The starting design is a 67-residue, four-helix minibinder against codeine O-demethylase from Pentapetalae. Its fourth helix reaches in to the target's strands, its first two helices lie against a target helix, and its third meets a loop. All structures and effects on binding here are computed estimates, not measurements.

Target sequence: MASSVPILSDFESSISVQELIKKPLITVPQQYVRFDRPPVTDLFDNAYSIEPIPTIDMNNFVVAAGETVDLELEKLHSACKNWGIFQLVNGVSPSLLEKLKHEVEAFFKLPLEEKMKYKIRPGDVEGYGTVNRTDDQKVDWSDRVYMILNPITKRKPYLFPELPSSLRTTLESYYTALQKLAMTLFGLLGKALKIDQEHVMKDLFEDGMQSMRMTYYPPCPQPELVVGISPHSDPTGITILHQLNGVNGLQIKKDGVWIPVNFLQDALMVNVGDILEIMSNGAYKSIEHRVMANSSKERISVAVFFSPKYEADIGPSASLVNPQNPPLFKRIGMEKYVVDFISRRKLDGKSFLEKMRIKNGENTNNNIS

Starting binder sequence: MSIFEMFLNYVASINAKERDLLKEFAEENGDITQKYIDKADKKDTLAEKEEVFKELLRALYHQLLSH

Computed backbone of the complex, before any changes:
Amino acid sequence: MASSVPILSDFESSISVQELIKKPLITVPQQYVRFDRPPVTDLFDNAYSIEPIPTIDMNNFVVAAGETVDLELEKLHSACKNWGIFQLVNGVSPSLLEKLKHEVEAFFKLPLEEKMKYKIRPGDVEGYGTVNRTDDQKVDWSDRVYMILNPITKRKPYLFPELPSSLRTTLESYYTALQKLAMTLFGLLGKALKIDQEHVMKDLFEDGMQSMRMTYYPPCPQPELVVGISPHSDPTGITILHQLNGVNGLQIKKDGVWIPVNFLQDALMVNVGDILEIMSNGAYKSIEHRVMANSSKERISVAVFFSPKYEADIGPSASLVNPQNPPLFKRIGMEKYVVDFISRRKLDGKSFLEKMRIKNGENTNNNIS
Amino acid sequence: MSIFEMFLNYVASINAKERDLLKEFAEENGDITQKYIDKADKKDTLAEKEEVFKELLRALYHQLLSH
Repeated sequence: MASSVPILSDFESSISVQELIKKPLITVPQQYVRFDRPPVTDLFDNAYSIEPIPTIDMNNFVVAAGETVDLELEKLHSACKNWGIFQLVNGVSPSLLEKLKHEVEAFFKLPLEEKMKYKIRPGDVEGYGTVNRTDDQKVDWSDRVYMILNPITKRKPYLFPELPSSLRTTLESYYTALQKLAMTLFGLLGKALKIDQEHVMKDLFEDGMQSMRMTYYPPCPQPELVVGISPHSDPTGITILHQLNGVNGLQIKKDGVWIPVNFLQDALMVNVGDILEIMSNGAYKSIEHRVMANSSKERISVAVFFSPKYEADIGPSASLVNPQNPPLFKRIGMEKYVVDFISRRKLDGKSFLEKMRIKNGENTNNNIS
Repeated sequence: MSIFEMFLNYVASINAKERDLLKEFAEENGDITQKYIDKADKKDTLAEKEEVFKELLRALYHQLLSH
């Protein structure tokens, strides 16, 4: 009766979710059950008829000139302001995306014992496994590989270089492309926000904490009872997500309603994180999102996270703050932000960022702890 | 004082109101937490131990991203 405390040490006895569904399964085990989730079908039908996620075309920045660039920058600004998420086309070559899809699919098709060569080691965060939720010992309906990419000195040897050679090479190419893309996007966001020194945004993230998650979501016999990933906002600047195999599952919370996200072929999904909302003095919104399971199809995705260095300070950009536009957020170090975020992730139904907001009448200061 | 209690004091120096919630999260991630507590125990000074506590907080941040 005392097996609930050392849950991380029981990974081998808790077969991966992918392994679980290899046998006929009618009822999901209780550790996956979440009773407070609305029916997937109702949300999908309603959201499908409302409006599409904004689309940004990188060619309108890279290849075009003049008015086309200005118009696309205004679209980018509006998307971040009104949605906090957008689809990005022409961000990465289709051939690299196809190779990524092939290699990641092949990894999850390996026999369990081959994947377990890359399992999460005791005390580590990175590696292959199922992530246990800690607030009620519930488990998300997914298997994942999590990898720190930057700083390079933080990478684990059993992932880099020990991952299968073709996968490893492809992940490095994808990361190289996305790092360049993200820095371009941060520069464009600085321009869109009219920050006086537009390179300041890019500089904060250029050599920051960067990481990747490959995720496998199996079909579920009772999809209304589980989540692939629980509702949350990202503690990042931006997150770049690619849905590898064309199966939907991402939902965003817009105006109090969960709506599904439909991906264009070869599009990336870019969402605003908490840190970008703070830096923009609330002009851009960090979108709450979740991942749903479905009854018939697996879903495979790769997310890359872009955060500042752990030693950085975060707060509204100085050029966005003046007596008419006072700071909406306290300026704090990344470490204090992390302490606050971890502690507040467990609070149901409350926006994390509402805790960090400066209330009316409070002193607006630039204390850095 | 135990090393874990020194960690909680460090957290309290950052934000005293979050001490109990962070304690709970650290205990729920016991393998990660114990690794860094053991590492800090091998350090000679409080300043050196606090550098390890920063690494623990960074690891816990990545744990949230990994889900």

Each design alters the best design so far, initially the starting binder. The first changes asparagine 15 to methionine and tyrosine 61 to tryptophan. Asn15, in a loop, hydrogen-bonds to target Asp340. Tyr61, on helix 4, sits among target Met209, Pro235 and Val338, hydrogen-bonding to Ser307 and the Pro235 backbone. Could these substitutions give the binder a tighter hold?

Prediction: No, the hold stays similar, and neither is kept. Met15 touches target Lys336, Val339 and Asp340, while Trp61 reaches target Met334, Tyr337 and Phe341. Added packing may offset the lost hydrogen bonds.

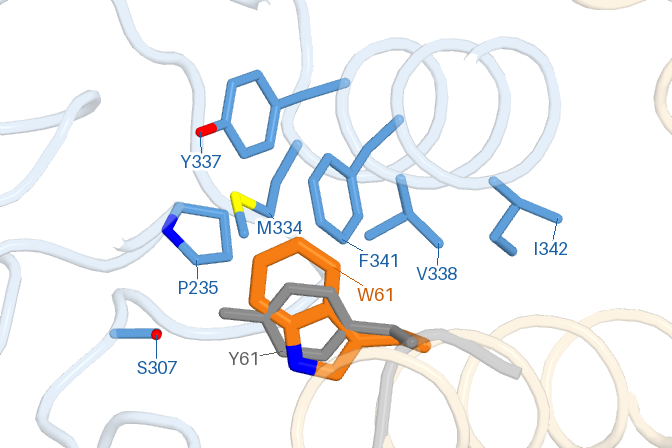
Tyrosine 61 (gray) to tryptophan (orange), with target residues including Pro235, Ser307 and Phe341 in blue. Throughout, dashed lines are the polar contacts of just the one model drawn; only those that persist from model to model count as bonds in the text.

Binder Leu57, on helix 4, rests against target Glu335 and Val339. Claim: changing leucine 57 to lysine leaves binding about equal. True or false?

Prediction: False; the variant binds far worse. It cannot be placed reliably on the target, possibly because a charge is poorly tolerated where leucine covered a nonpolar patch.

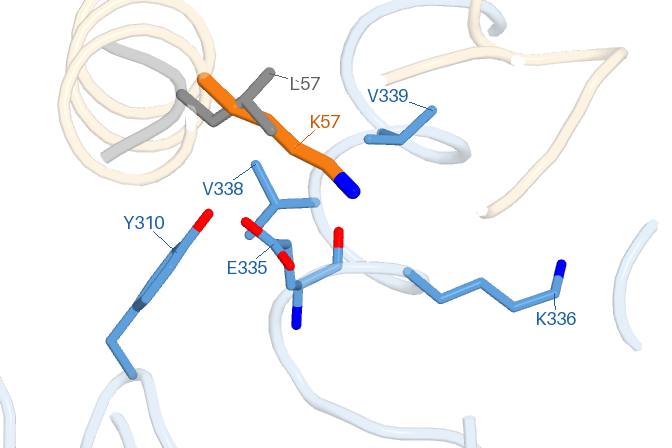
Leucine 57 to lysine, overlaid on the earlier pose, near target Glu335 and Val339.

Binder Lys54, also on helix 4, leans on target Tyr310. What is the effect of changing lysine 54 to leucine?

Prediction: Negative, and strongly so. Leucine still meets Tyr310, but binder Tyr10 and Leu22 lose their packing against target Glu335 and Val339, respectively. The local contact does not explain so large a drop.

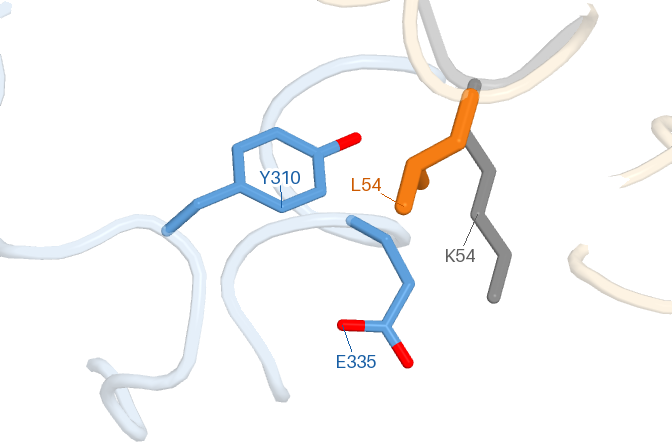
Lysine 54 to leucine, beside target Tyr310 and Glu335.

Binder Leu60, midway along helix 4, only grazes target Ile342. Is the leucine 60 to glutamate variant expected to bind more strongly?

Prediction: No, it appears to bind much more weakly. Glu60 presses against Ile342, while binder Glu18 and Glu24 lose their salt bridges to target Arg344 and Lys346. A carboxylate against a hydrophobic side chain probably unsettles this region.

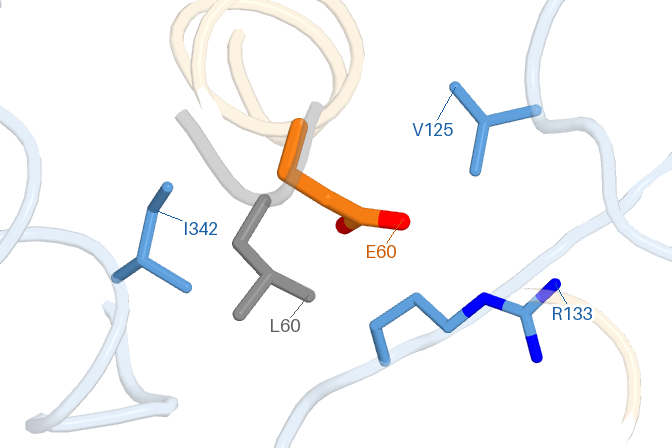
Leucine 60 to glutamate, with target Val125, Arg133 and Ile342.

On helix 2, binder Glu18 touches target Val339 and Ser343 and pairs with Arg344, though it lies near the like-charged Asp340. How does the glutamate 18 to isoleucine variant compare with the best design so far?

Prediction: It binds more weakly. Isoleucine keeps the packing but cannot form the salt bridge, and binder Glu24 also loses its bridge to target Lys346. Attraction to Arg344 seems to outweigh repulsion from Asp340.

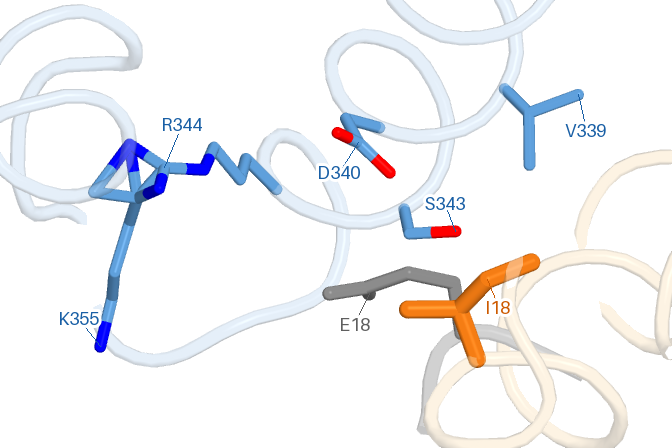
Glutamate 18 to isoleucine, near target Asp340, Ser343 and Arg344.

Binder Tyr61 offers both a ring to target Met209, Pro235 and Val338 and a hydroxyl to target Ser307. Could changing tyrosine 61 to arginine tighten the hold?

Prediction: No, the hold is far looser, and no dependable bound arrangement emerges. Since tryptophan is tolerated in the earlier pair, this pocket probably prefers an aromatic ring to a flexible, charged chain.

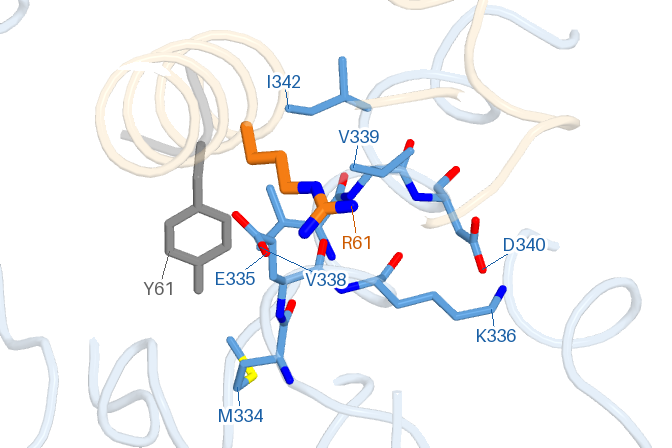
Tyrosine 61 to arginine, overlaid on the earlier pose, near target Met334, Val338 and Ile342.

The next design changes leucine 57 to phenylalanine and histidine 62 to tyrosine, both on helix 4. Leu57 contacts target Glu335 and Val339; His62 touches target Ile148 and hydrogen-bonds to Tyr146. Claim: this variant and the best design so far bind about equally. True or false?

Prediction: False; the variant binds worse. Phe57 meets target Val338 and Val339, while Tyr62 adds contact with target Met209 but lacks the hydrogen bond. That loss or either bulkier ring could be responsible.

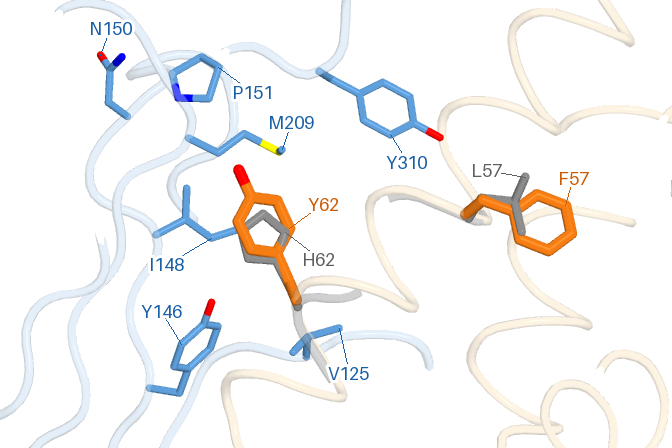
Histidine 62 to tyrosine and leucine 57 to phenylalanine, with target Tyr146, Ile148, Met209 and Tyr310.

Binder Leu21, on helix 2, lies against target Ser343. How does changing leucine 21 to glycine affect binding?

Prediction: Positive. This becomes the best design so far, and Gly21 is carried forward. Glycine only brushes target Ser343 and Arg345, but the backbone of binder Leu22 gains a hydrogen bond to Ser343. Removing bulk may let the helices settle closer.

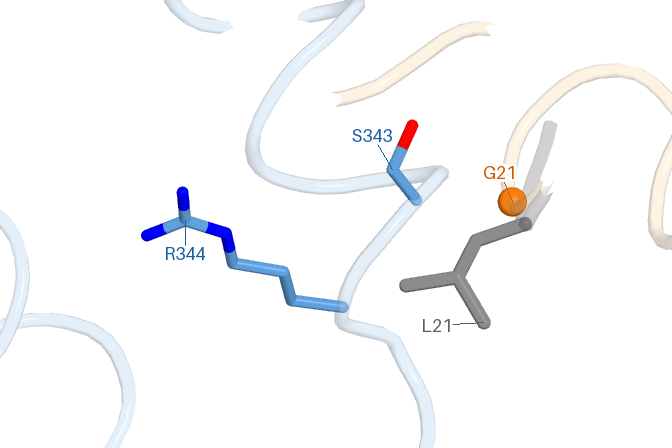
Leucine 21 to glycine, beside target Ser343 and Arg344.

Binder Arg58, on helix 4, touches target Met209 and Tyr310 and pairs with Glu311, but sits near the target's positive Lys154. Is the arginine 58 to isoleucine variant expected to bind more strongly?

Prediction: No, it appears comparable, so the best design so far stands. Ile58 keeps the Tyr310 contact, and binder Lys54 takes over the bridge to Glu311. That, with less repulsion, may balance contacts lost elsewhere.

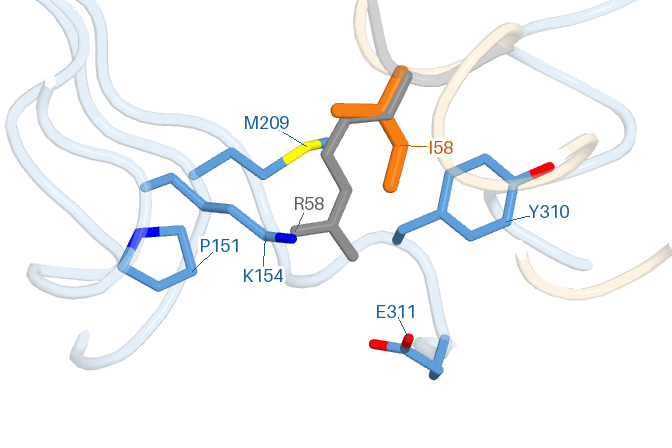
Arginine 58 to isoleucine, among target Lys154, Tyr310 and Glu311.

Now arginine 58 to isoleucine is combined with histidine 67 to glutamine. Arg58 sits as just described; His67, the binder's last residue, touches target Val131 and bonds through its backbone to target Arg213. How does this variant compare with the best design so far?

Prediction: It binds more tightly, and both substitutions are carried forward. Ile58 rests on target Tyr310, and Gln67 repeats histidine's contacts. Because Ile58 alone is neutral, glutamine likely makes the difference, at least in this pairing, though the contacts do not show why.

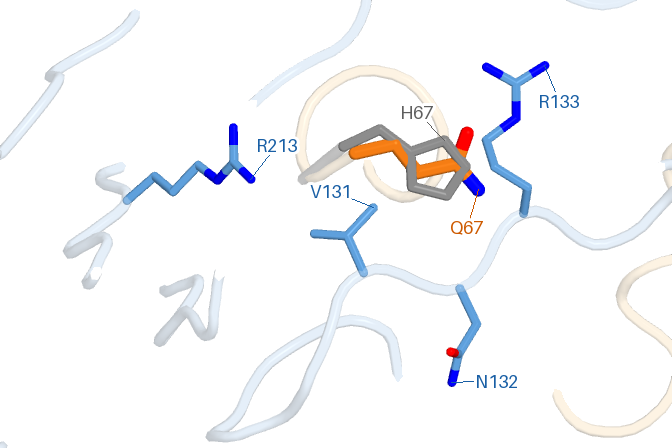
Histidine 67 to glutamine, near target Val131 and Arg213.

Binder Glu24, on helix 2, forms a salt bridge with target Lys346. Could changing glutamate 24 to tryptophan give a tighter hold?

Prediction: No, a looser hold. The ring lies against target Asp135 and Arg345, but the bridge is gone, as is the one from binder Glu18 to target Arg344. Charge pairing seems to suit this basic stretch better than bulk.

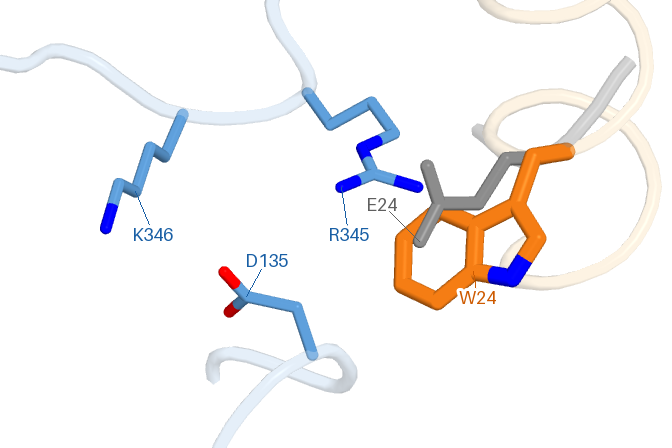
Glutamate 24 to tryptophan, with target Asp135, Arg345 and Lys346.

On the same helix, binder Leu22 nestles against target Val339 and Ile342. Claim: changing leucine 22 to methionine leaves binding about equal. True or false?

Prediction: True, about equal, and leucine stays. Met22 covers the same residues and adds a backbone hydrogen bond to target Ser343, while binder Glu18 loses one there. Either nonpolar chain apparently serves.

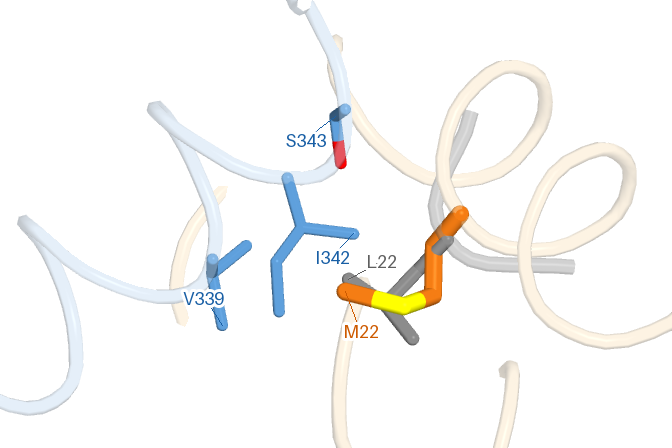
Leucine 22 to methionine, against target Val339, Ile342 and Ser343.

Another helix 2 design changes lysine 17 to arginine and glutamate 18 to leucine. Lys17 has no lasting contact with the target, whereas Glu18 now hydrogen-bonds to target Ser343 besides pairing with Arg344. What is the effect on binding?

Prediction: Negative. Arg17 finds no steady partner, and Leu18 keeps much of the packing but loses the salt bridge and side-chain hydrogen bond. The result echoes isoleucine at 18, although this pair does not separate the substitutions.

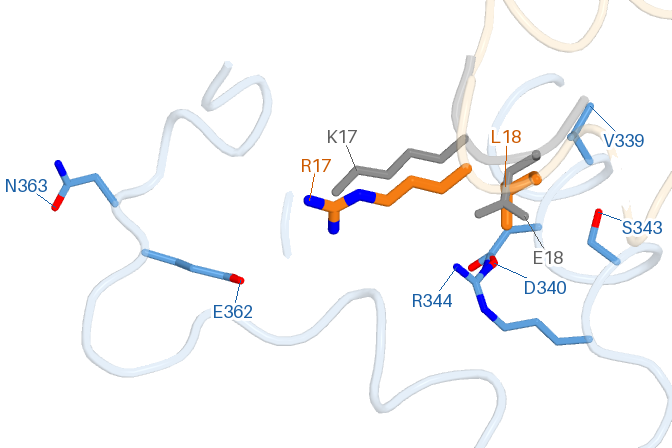
Glutamate 18 to leucine and lysine 17 to arginine, with target Asp340, Ser343 and Arg344.

On helix 4, leucine 57 to lysine is paired with serine 66 to alanine. Leu57 touches target Val339; Ser66 meets target Tyr146 and hydrogen-bonds to Arg144 and, through its backbone, Arg213. Is this variant expected to bind more strongly?

Prediction: No, it appears far weaker. Lys57 leaves Val339 for target Tyr310 and a salt bridge with Glu335, and binder helix 1 loses packing there. Ala66 still touches Tyr146 but bonds to Arg144 only through its backbone. Lysine's earlier solo result makes it the likelier cause.

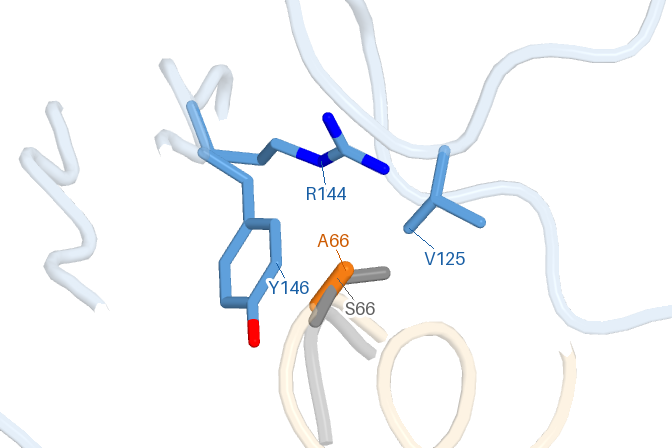
Serine 66 to alanine, near target Val125, Arg144 and Tyr146.

Binder Ile14, on helix 1, fits against target Glu335, Lys336 and Val339. How does the isoleucine 14 to tyrosine variant compare with the best design so far?

Prediction: It binds more weakly. Tyr14 gains a hydrogen bond to Glu335, but both it and binder Glu18 lose touch with Val339. The new bond probably cannot repay the lost packing.

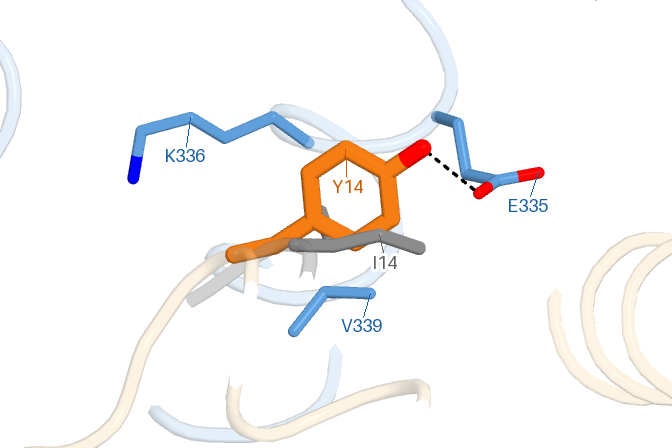
Isoleucine 14 to tyrosine, beside target Glu335, Lys336 and Val339.

Consider glutamate 24 to glutamine together with isoleucine 32 to serine. Glu24 pairs with target Lys346, and Ile32, on helix 3, rests on target Gly123. Could these substitutions tighten the hold?

Prediction: No, the hold is much looser. Gln24 touches target Arg345 and has no salt bridge, while Ser32 hydrogen-bonds to the Gly123 backbone. Lost charge, lost hydrophobic bulk or both may be responsible.

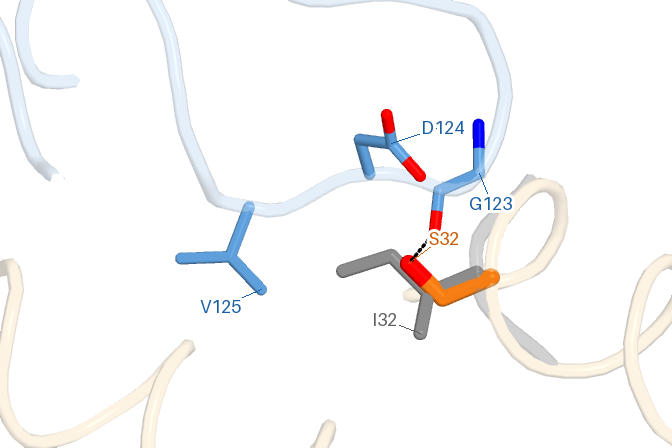
Isoleucine 32 to serine, by target Gly123, Asp124 and Val125.

This design joins isoleucine 14 to tyrosine with leucine 22 to histidine. Both original residues touch target Val339, with Ile14 also on target Glu335 and Lys336, and Leu22 on target Ile342. Claim: binding stays about equal. True or false?

Prediction: False; the variant binds worse. Tyr14 retains isoleucine's partners here, and His22 hydrogen-bonds to the Val339 backbone, but binder Tyr10 lets go of Glu335. Tyr14 is unfavorable alone, so its bulk may be disturbing its neighbors; histidine's share is unclear.

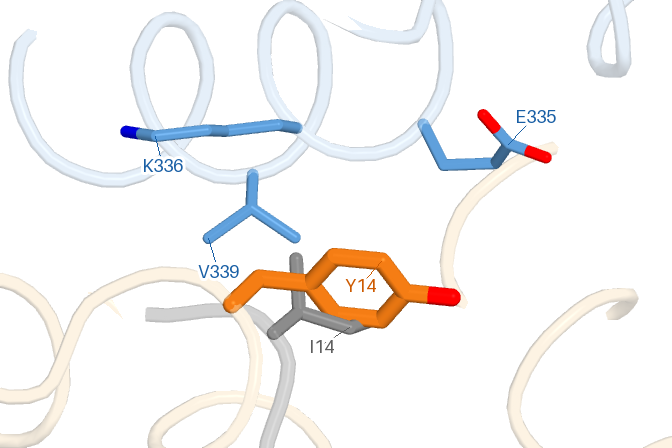
Isoleucine 14 to tyrosine in the paired design, with target Glu335, Lys336 and Val339.

The best design overall carries leucine 21 to glycine, arginine 58 to isoleucine and histidine 67 to glutamine. It is predicted to bind far better than the start, with a confidently modelled interface.

Final binder sequence: MSIFEMFLNYVASINAKERDGLKEFAEENGDITQKYIDKADKKDTLAEKEEVFKELLIALYHQLLSQ

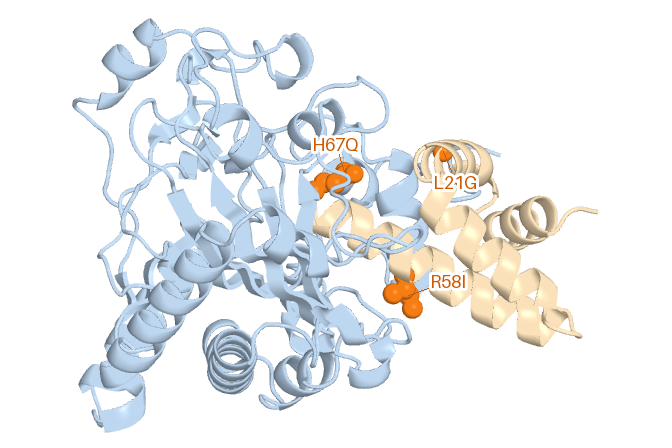
The final complex, with the target pale blue, the binder pale orange and the changed side chains as orange spheres.

Against this target, the predictions favor a fourth helix with an aromatic residue at binder position 61, facing target Pro235 and Val338, supported by leucines at 57 and 60 and lysine at 54. The best design also keeps binder His62 and Ser66 hydrogen-bonded to target Tyr146 and Arg144, and combines isoleucine at 58 with glutamine at 67. Over target Val339 and Ile342, the predictions favor medium-sized nonpolar side chains: isoleucine at binder position 14, and leucine or methionine at 22. They prefer glycine to leucine at 21, opposite target Ser343, and favor glutamates at 18 and 24 to pair with target Arg344 and Lys346.

The changes to avoid, by these same predictions, are a charged residue at binder position 57, 60 or 61, leucine at 54, a bulky tyrosine at 14, and the loss of either glutamate, even when the replacement makes new contacts of its own.